Replacements in an antibody modelled against a bacterial HNH endonuclease

The binder covers a patch of a bacterial HNH endonuclease made up of a short strand, the polar loop that follows it, and a helix with exposed hydrophobic side chains. It is an antibody Fv, with heavy (VH) and light (VL) variable domains.

Target sequence: MARPYIPVEVERRVRSTAKNRCGYCLSPQHLVMARLEIDHIKPVSKGGSSEEINLWLACPLCNGYKSDKTTATDPDTGETVELFNPRTQVWSEHFYWTQDGLRIVGKTPTGRATVIALHLSNDPDALEVRSYWVLAGWHPPED

Starting binder: VH: DVQLQESGPSLVKPSQTLSLTCSVTGDSIPGDYWSWIRKFPGNRLEYMGFVTYRGNTNYNPSLKSRISITRDTSKNQYYLDLNSVTTEDTATYYCANLQRGYWGQGTLVTVSA VL: DIVLTQSPATLSVTPGNSVSLSCRASQSVSLFLHWYQQKSHESPRLLIKYATTRMSGIPSRFSGSGSGTDFTLSINSVETEDFGMYFCQQMLGDDVTFGGGTKLEIK

Here is the predicted structure of the unmutated complex.
Amino acid sequence: MARPYIPVEVERRVRSTAKNRCGYCLSPQHLVMARLEIDHIKPVSKGGSSEEINLWLACPLCNGYKSDKTTATDPDTGETVELFNPRTQVWSEHFYWTQDGLRIVGKTPTGRATVIALHLSNDPDALEVRSYWVLAGWHPPED
Amino acid sequence: DVQLQESGPSLVKPSQTLSLTCSVTGDSIPGDYWSWIRKFPGNRLEYMGFVTYRGNTNYNPSLKSRISITRDTSKNQYYLDLNSVTTEDTATYYCANLQRGYWGQGTLVTVSA
Amino acid sequence: DIVLTQSPATLSVTPGNSVSLSCRASQSVSLFLHWYQQKSHESPRLLIKYATTRMSGIPSRFSGSGSGTDFTLSINSVETEDFGMYFCQQMLGDDVTFGGGTKLEIK
């Protein structure tokens, strides 16, 4: 699949603005062996542009689960809501970490829907990796 | 360093609400969890719940119908309300940050008629 | 709830001897198991976090071991200041529980 061209200077700015962290799970680039990806917040398949305002940073795991979704169901209310938008919304208003640092909890309809849709708290490999980051004193991130 | 101190009444009558304050001084951070733990006669410790700086809460399911933990960030204070107490709620109450290992000195609350 | 069972309930020891305190979890807590000391009229003091990590200022005679369901706190060459209660605590997710404690007393 052909990827829209994104100028190097735009990509560099997006990574810097995102503080080199995944916009969804907050995993930092320096602890993730795979390069974090430039994510189209609104996917190209649904008319999203490649302009900087529609771009953010996501780890391959979160980007893969997100796919071309823009909405998901909130498990508490049963309603379809927009996914969390890391460029325009504040992470700590929609999520928090459990005390052990392993799981992300959604505290709003968008937060809860995003946790489910992107598997932020039930991917076994992600949980195990976070556990070693916690033991090393590198996780969870401070907000 | 962070210091925690519990304050509130030492005697509460059955059916009333037990209300305690945790005053926090020193270098706190926004990601901190402020927990309440109680120690019963006989040295059994029970986790009651937490509140965060941003107001996120989690409660021990055995207490969920009676407990409220709140905060006032301008005063750096964290509050425990336990409704409808009985003599079985007699315990020493601590506030703590379990991640960082900080505990208050504890306050004994006796519930009796 | 994850139940933590500590044994023995009481351990009598002559200063200078070494002891081991056991904590067993009803299901795996991985390495999310912590050890506290509580002396009379004092607050709990965190000794070991994450099963094996000794906190700053804790004497090297204290060590922790284990993972999953079986955990041990070891005190090499017990000193008179070590007598008191010892608790294990698990913190997996937001589900926090404590063990029933082991009383370490002078023989």

Residues are numbered sequentially along each chain, without an antibody numbering scheme. All structures and outcomes here are computed predictions about the interface, not measurements. Each candidate is built from and compared with the parent, the best design up to that point.

Q: In what direction, if any, would VL leucine 31 to phenylalanine, with VL aspartate 94 to asparagine, move predicted binding?

A: Upward, and this candidate becomes the parent. In CDR-L1, the leucine reaches only target Leu135, while the larger ring also covers Ser131 and Tyr132 on the helix. In CDR-L3, Asn94 keeps the aspartate's contacts with target Thr98 and the Gln99 backbone and adds a hydrogen bond to Tyr96. VL Gly93 also gains a backbone-to-backbone bond with target Asp100. Either replacement could account for the gain.

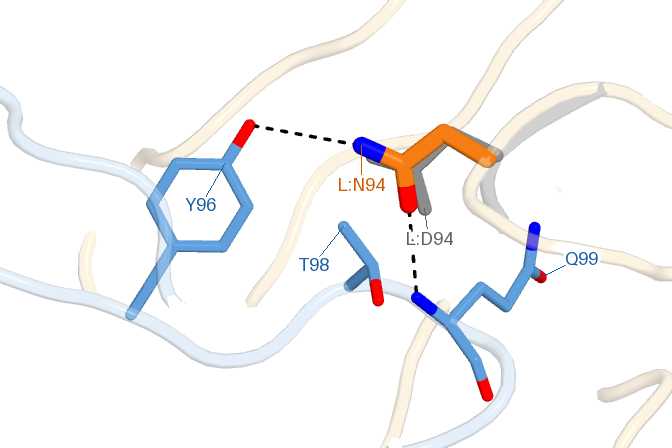
VL aspartate 94 to asparagine near target Tyr96, Thr98 and Gln99, with the old side chain gray, the new one orange and target residues blue. Dashes in these pictures mark polar contacts in a single prediction; the text follows the consensus of the predictions, so the two can differ.

Q: Claim: VL leucine 92 to glutamate makes a better predicted binder than the parent. Agree or disagree?

A: Agree, and the replacement is kept. The CDR-L3 leucine only grazes target Asp100 and Leu102. Glutamate forms a salt bridge with target Arg103, though it also lies near the like-charged Asp100. A polar side chain probably suits this charged patch better than a hydrophobic one.

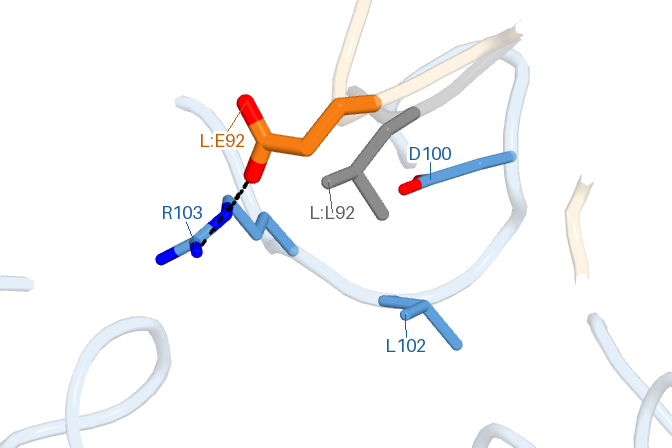
VL leucine 92 to glutamate beside target Asp100, Leu102 and Arg103.

Q: How does a candidate with VH serine 35 to asparagine, VH asparagine 56 to aspartate and VL methionine 91 to threonine stack up on predicted binding?

A: Roughly level, so the parent stays. Asn35 hydrogen-bonds to target Gln99 as the serine does, and Thr91 preserves the methionine's contacts with target Gln99 and Asp100. Asp56 trades a hydrogen bond to target Lys107 for a salt bridge. Meanwhile, the binder's own Gln99, in VH, loses its hold on target Gln99.

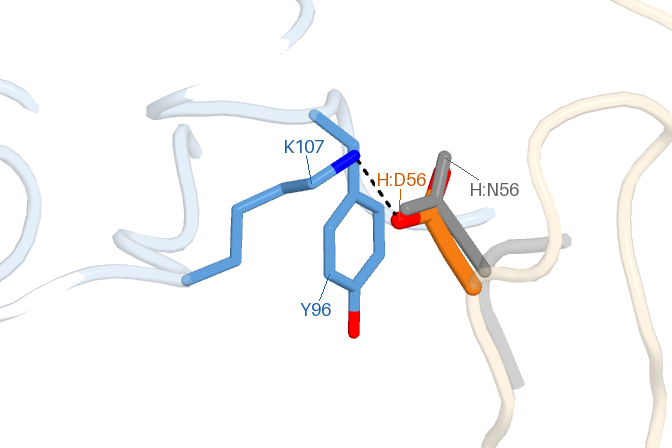
VH asparagine 56 to aspartate beside target Tyr96 and Lys107.

Q: With VH isoleucine 29 to asparagine and VH asparagine 56 to aspartate, would you expect a stronger or weaker binder?

A: Neither; the prediction is comparable, and the parent stands. Position 29, in CDR-H1, makes no lasting target contact with either side chain. Asp56, in CDR-H2, still rests against target Tyr96 and again forms the salt bridge with Lys107.

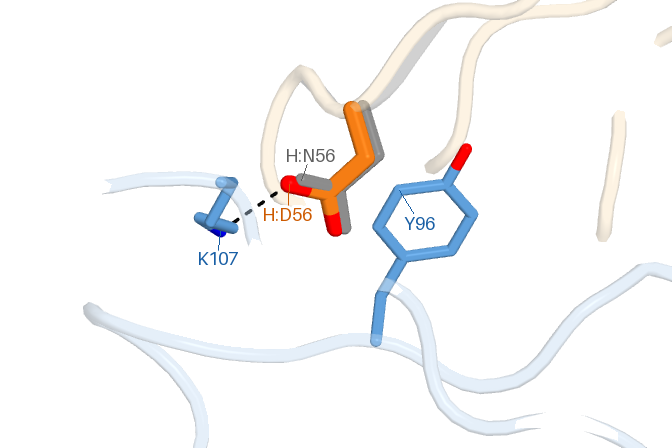
VH asparagine 56 to aspartate, with target Tyr96 and Lys107.

Q: What is the expected affinity change for VH tyrosine 33 to phenylalanine with VL threonine 52 to phenylalanine?

A: None to speak of, and neither is adopted. Removing the CDR-H1 hydroxyl costs a hydrogen bond to the backbone of target Trp97, but the ring still lies against Thr98 and Gln99. In CDR-L2, Phe52 reaches target Leu135, which the threonine does not. Both effects may be small, or they may cancel.

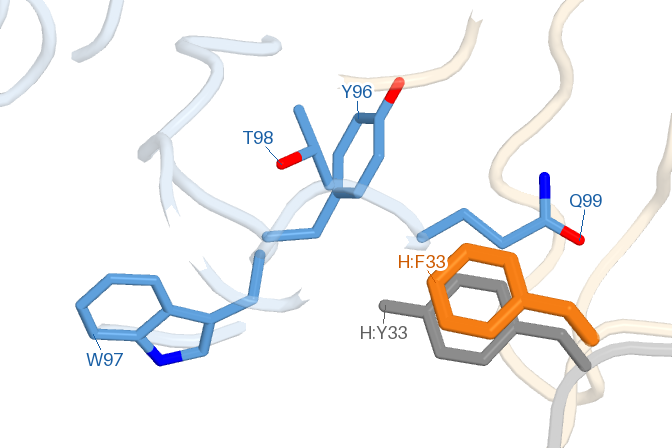
VH tyrosine 33 to phenylalanine beside target Tyr96, Trp97, Thr98 and Gln99.

Q: Which way, if any, would VH tyrosine 33 to leucine and VL asparagine 94 to valine shift modelled binding?

A: Sharply downward, and the candidate is dropped. It cannot be placed reliably on the target, so its contacts are unknown. Leucine lacks the flat ring that meets target Thr98 and Gln99, and valine has no amide for hydrogen bonding around Tyr96 and Gln99. Either loss could be responsible.

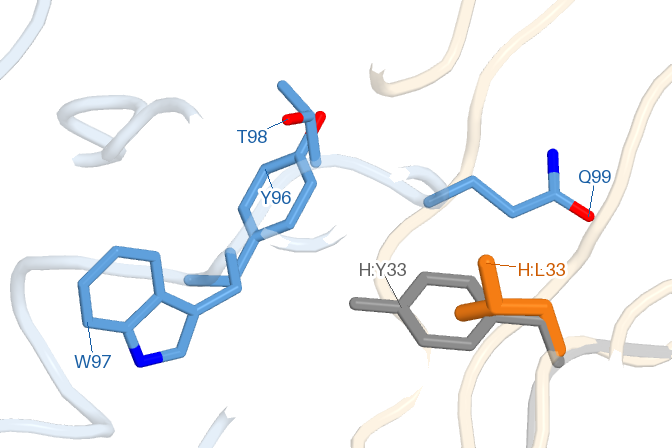
VH tyrosine 33 to leucine, laid onto the parent's pose, near target Tyr96, Trp97, Thr98 and Gln99.

Q: Claim: VH asparagine 56 to aspartate, on its own, improves predicted binding. Agree or disagree?

A: Disagree; it is about equal, and the parent is unchanged. Both side chains touch target Tyr96 and Lys107, and the hydrogen bond to the lysine becomes a salt bridge. Perhaps the cost of pulling charged groups away from water offsets their attraction.

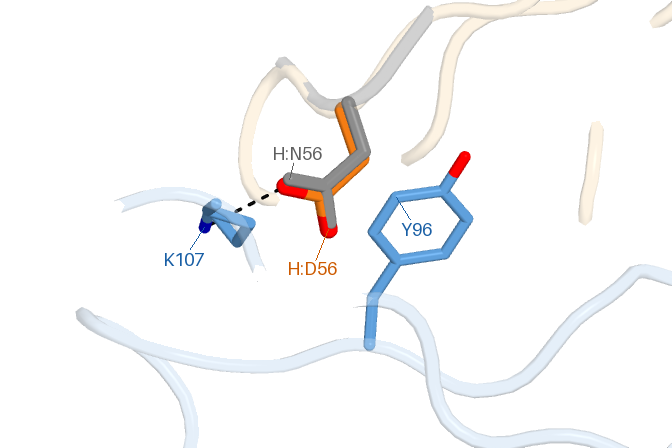
VH asparagine 56 to aspartate next to target Tyr96 and Lys107.

Q: How does VL glutamate 92 to glutamine compare with the parent on computed binding?

A: About even, so glutamate stays. The neutral amide gives up the salt bridge with target Arg103 but also escapes repulsion from Asp100, which it just brushes. These effects may balance, and the earlier gain over leucine does not seem to require a negative charge.

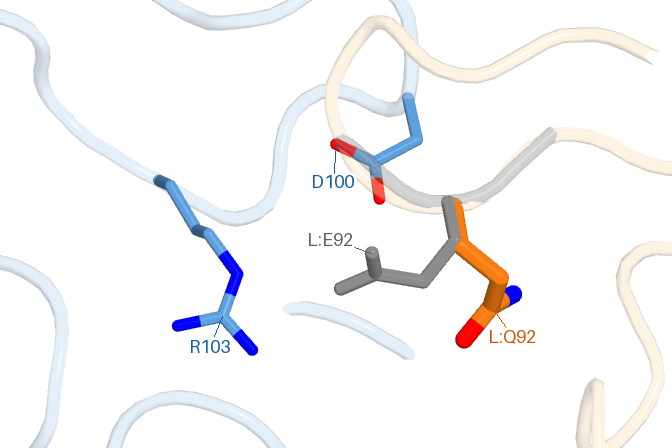
VL glutamate 92 to glutamine beside target Asp100 and Arg103.

Q: If VL took tyrosine 50 to tryptophan, methionine 91 to glutamine and glutamate 92 to histidine, would the predicted binder be stronger or weaker?

A: Weaker, so the parent remains. Trp50 meets the same target residues as the tyrosine, Val134 and Leu135, and Gln91 still touches target Gln99 and Asp100. His92 loses the salt bridge with target Arg103, but glutamine does so without harm. The contacts leave this decline unexplained.

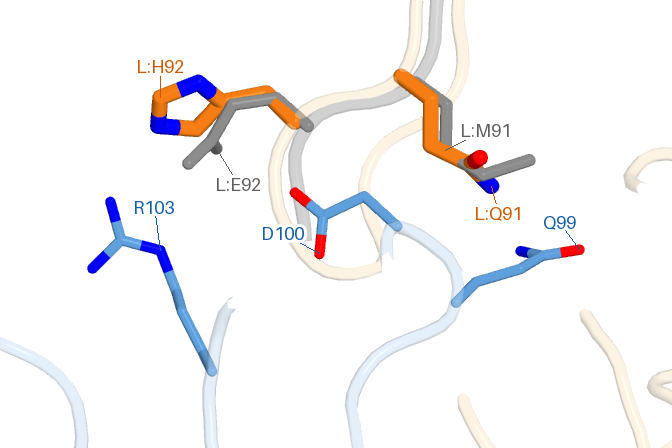
VL methionine 91 to glutamine and glutamate 92 to histidine near target Gln99, Asp100 and Arg103.

Q: What affinity change is expected from VH leucine 98 to tyrosine with VL glycine 93 to proline?

A: A large decrease, with no trustworthy placement on the target, and both are discarded. In the parent, VL Gly93 hydrogen-bonds through its backbone to target Asp100. Proline lacks a backbone NH and restricts the loop's shape, which could break that pairing. The CDR-H3 leucine only skims target Gln99, but a bulkier tyrosine might also crowd the site.

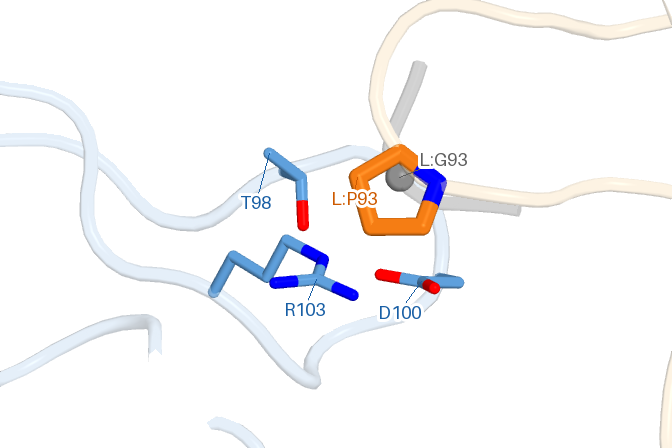
VL glycine 93 to proline, laid onto the parent's pose, near target Thr98, Asp100 and Arg103.

Q: In what direction, if any, would VH asparagine 56 to phenylalanine, VL threonine 53 to lysine and VL glutamate 92 to asparagine move predicted binding?

A: It stays put, as does the parent. Phe56 lies against target Glu93, Tyr96 and Lys107 but gives up the hydrogen bond to the lysine. Lys53 turns a glancing contact with target Leu135 into a hydrogen bond to its backbone, while Asn92 loses the bridge to target Arg103. Nearby VH contacts with target Tyr96 and Gln99 reshuffle, and gains and losses appear to offset.

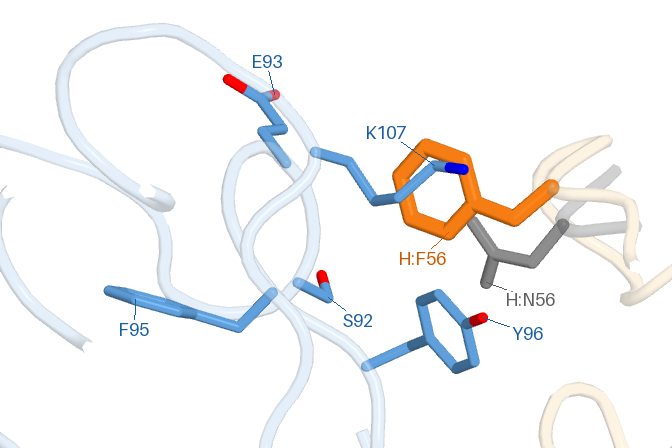
VH asparagine 56 to phenylalanine among target Ser92, Glu93, Phe95, Tyr96 and Lys107.

Q: Claim: VH proline 30 to alanine with VH arginine 54 to serine beats the parent in predicted binding. Agree or disagree?

A: Disagree; it is modelled to bind worse and is set aside. The long CDR-H2 arginine hydrogen-bonds to target Ser92 and reaches Asp143, whereas serine holds neither. VH Ser35 and VH Gln99 also lose contacts with target Gln99. Position 30 stays off the target, making the arginine the likelier cause, though removing proline could alter CDR-H1.

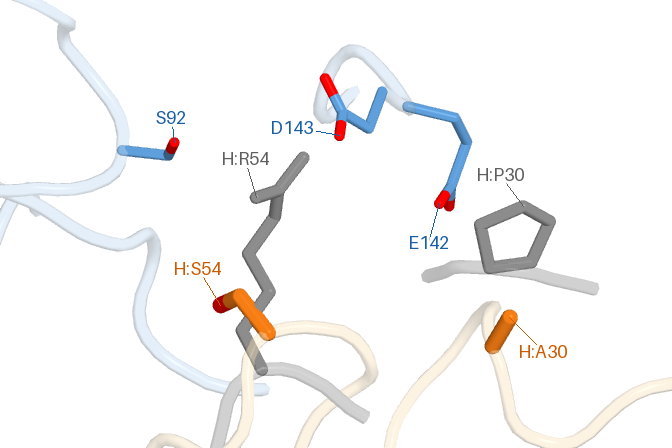
VH arginine 54 to serine and proline 30 to alanine, with target Ser92, Glu142 and Asp143.

Q: Where does a candidate with VH isoleucine 29 to asparagine, tyrosine 33 to phenylalanine and serine 35 to asparagine stand on predicted binding?

A: Ahead of the parent, which it replaces. Asn29 now comes within faint reach of target Glu142. Phe33 keeps the contacts with target Thr98 and Gln99 without the bond to Trp97, and Asn35 retains the hydrogen bond to target Gln99, from which VH Phe50 eases away. These contacts do not explain the gain. Each replacement has already appeared in a level candidate, so the combination may be what matters.

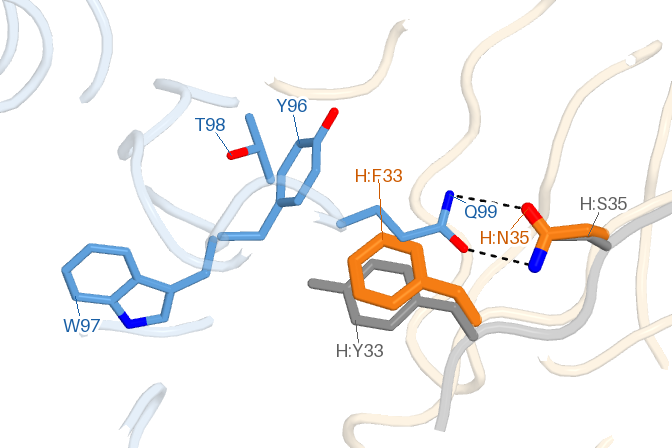
VH tyrosine 33 to phenylalanine and serine 35 to asparagine near target Tyr96, Trp97, Thr98 and Gln99.

Q: Would VH phenylalanine 50 to leucine with VL phenylalanine 31 to tryptophan give a stronger or weaker predicted binder?

A: Weaker, and neither is kept. Leu50 sits more firmly against target Gln99 than the ring does. Trp31 still meets target Ser131 and Tyr132 but loses Leu135, and neighbouring VL Phe32 loses target Val134. The bulkier ring may fit the helix less well, although its effect is not isolated.

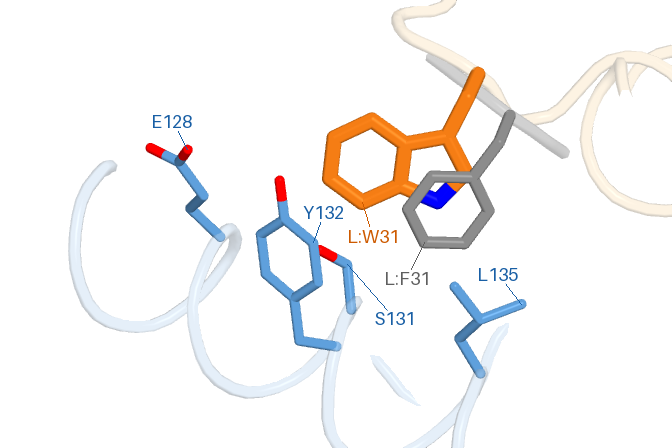
VL phenylalanine 31 to tryptophan beside target Glu128, Ser131, Tyr132 and Leu135.

Q: What is the expected affinity change for VH phenylalanine 33 to leucine, VH arginine 54 to asparagine and VL phenylalanine 31 to tyrosine?

A: A steep decrease, so the parent holds. Leu33 keeps target Gln99 but exchanges Thr98 for Tyr96. Asn54 bonds to the backbone of target Ser92 and touches Lys107, yet lacks the salt bridge to Asp143. Tyr31 retains only Leu135 on the target helix. VH Asn56 also loses its contact with target Tyr96 and its bond to Lys107, and new contacts from VH Tyr47 and Phe50 evidently do not compensate.

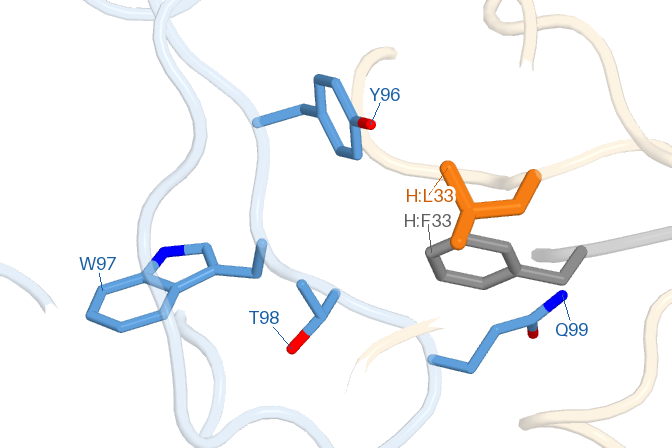
VH phenylalanine 33 to leucine beside target Tyr96, Trp97, Thr98 and Gln99.

Q: In what direction, if any, would VH arginine 54 to serine, VL phenylalanine 31 to isoleucine and VL glutamate 92 to methionine move computed binding?

A: Downward, and the parent is retained. Ser54 falls short of target Ser92 and Asp143, Ile31 has no stable contact with the helix, and Met92 forfeits the bridge to target Arg103. VL Phe32 and Tyr50 both lose target Val134, suggesting a wider loosening that cannot be assigned to one replacement.

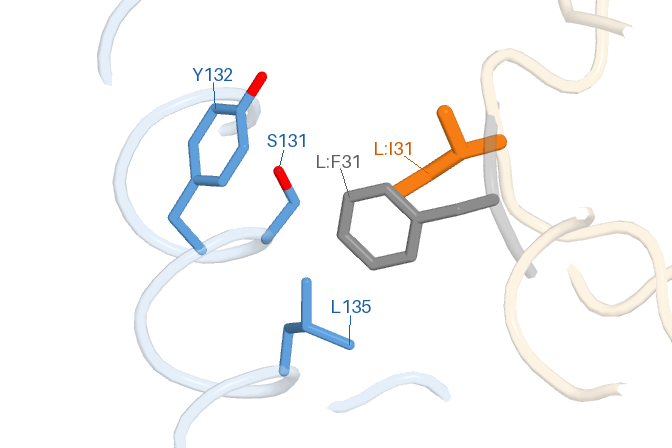
VL phenylalanine 31 to isoleucine beside target Ser131, Tyr132 and Leu135.

The best design overall carries VH Asn29, Phe33 and Asn35 with VL Phe31, Glu92 and Asn94. It is predicted to bind far better than the starting antibody, with a confidently modelled interface.

Final binder: VH: DVQLQESGPSLVKPSQTLSLTCSVTGDSNPGDFWNWIRKFPGNRLEYMGFVTYRGNTNYNPSLKSRISITRDTSKNQYYLDLNSVTTEDTATYYCANLQRGYWGQGTLVTVSA VL: DIVLTQSPATLSVTPGNSVSLSCRASQSVSFFLHWYQQKSHESPRLLIKYATTRMSGIPSRFSGSGSGTDFTLSINSVETEDFGMYFCQQMEGNDVTFGGGTKLEIK

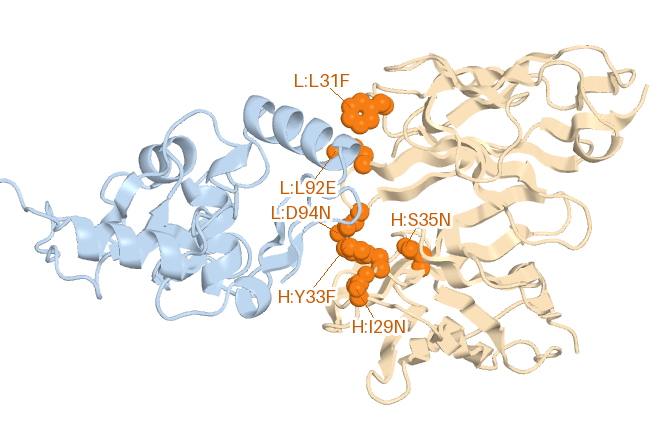
The final complex, target pale blue and binder pale orange, with side chains that differ from the start as orange spheres.

What does this target want? On its helix, the predictions favor aromatic cover from VL Phe31, Phe32 and Tyr50. Along target Tyr96 to Asp100, they favor a ring at VH 33, hydrogen-bonding side chains at VH 35, VH 99 and VL 94, and glycine at VL 93 for backbone pairing. At the edges, they favor a long, positive arginine at VH 54, facing target Asp143, and glutamate or glutamine at VL 92, near target Arg103. VH 56 appears tolerant, and a salt bridge there adds no predicted benefit.

The predictions argue against shortening VH Arg54, exchanging VL Phe31 for tryptophan, tyrosine or isoleucine, and placing leucine at VH 33, proline at VL 93 or valine at VL 94. Each of those is tested only alongside other replacements, so these cautions remain inferences.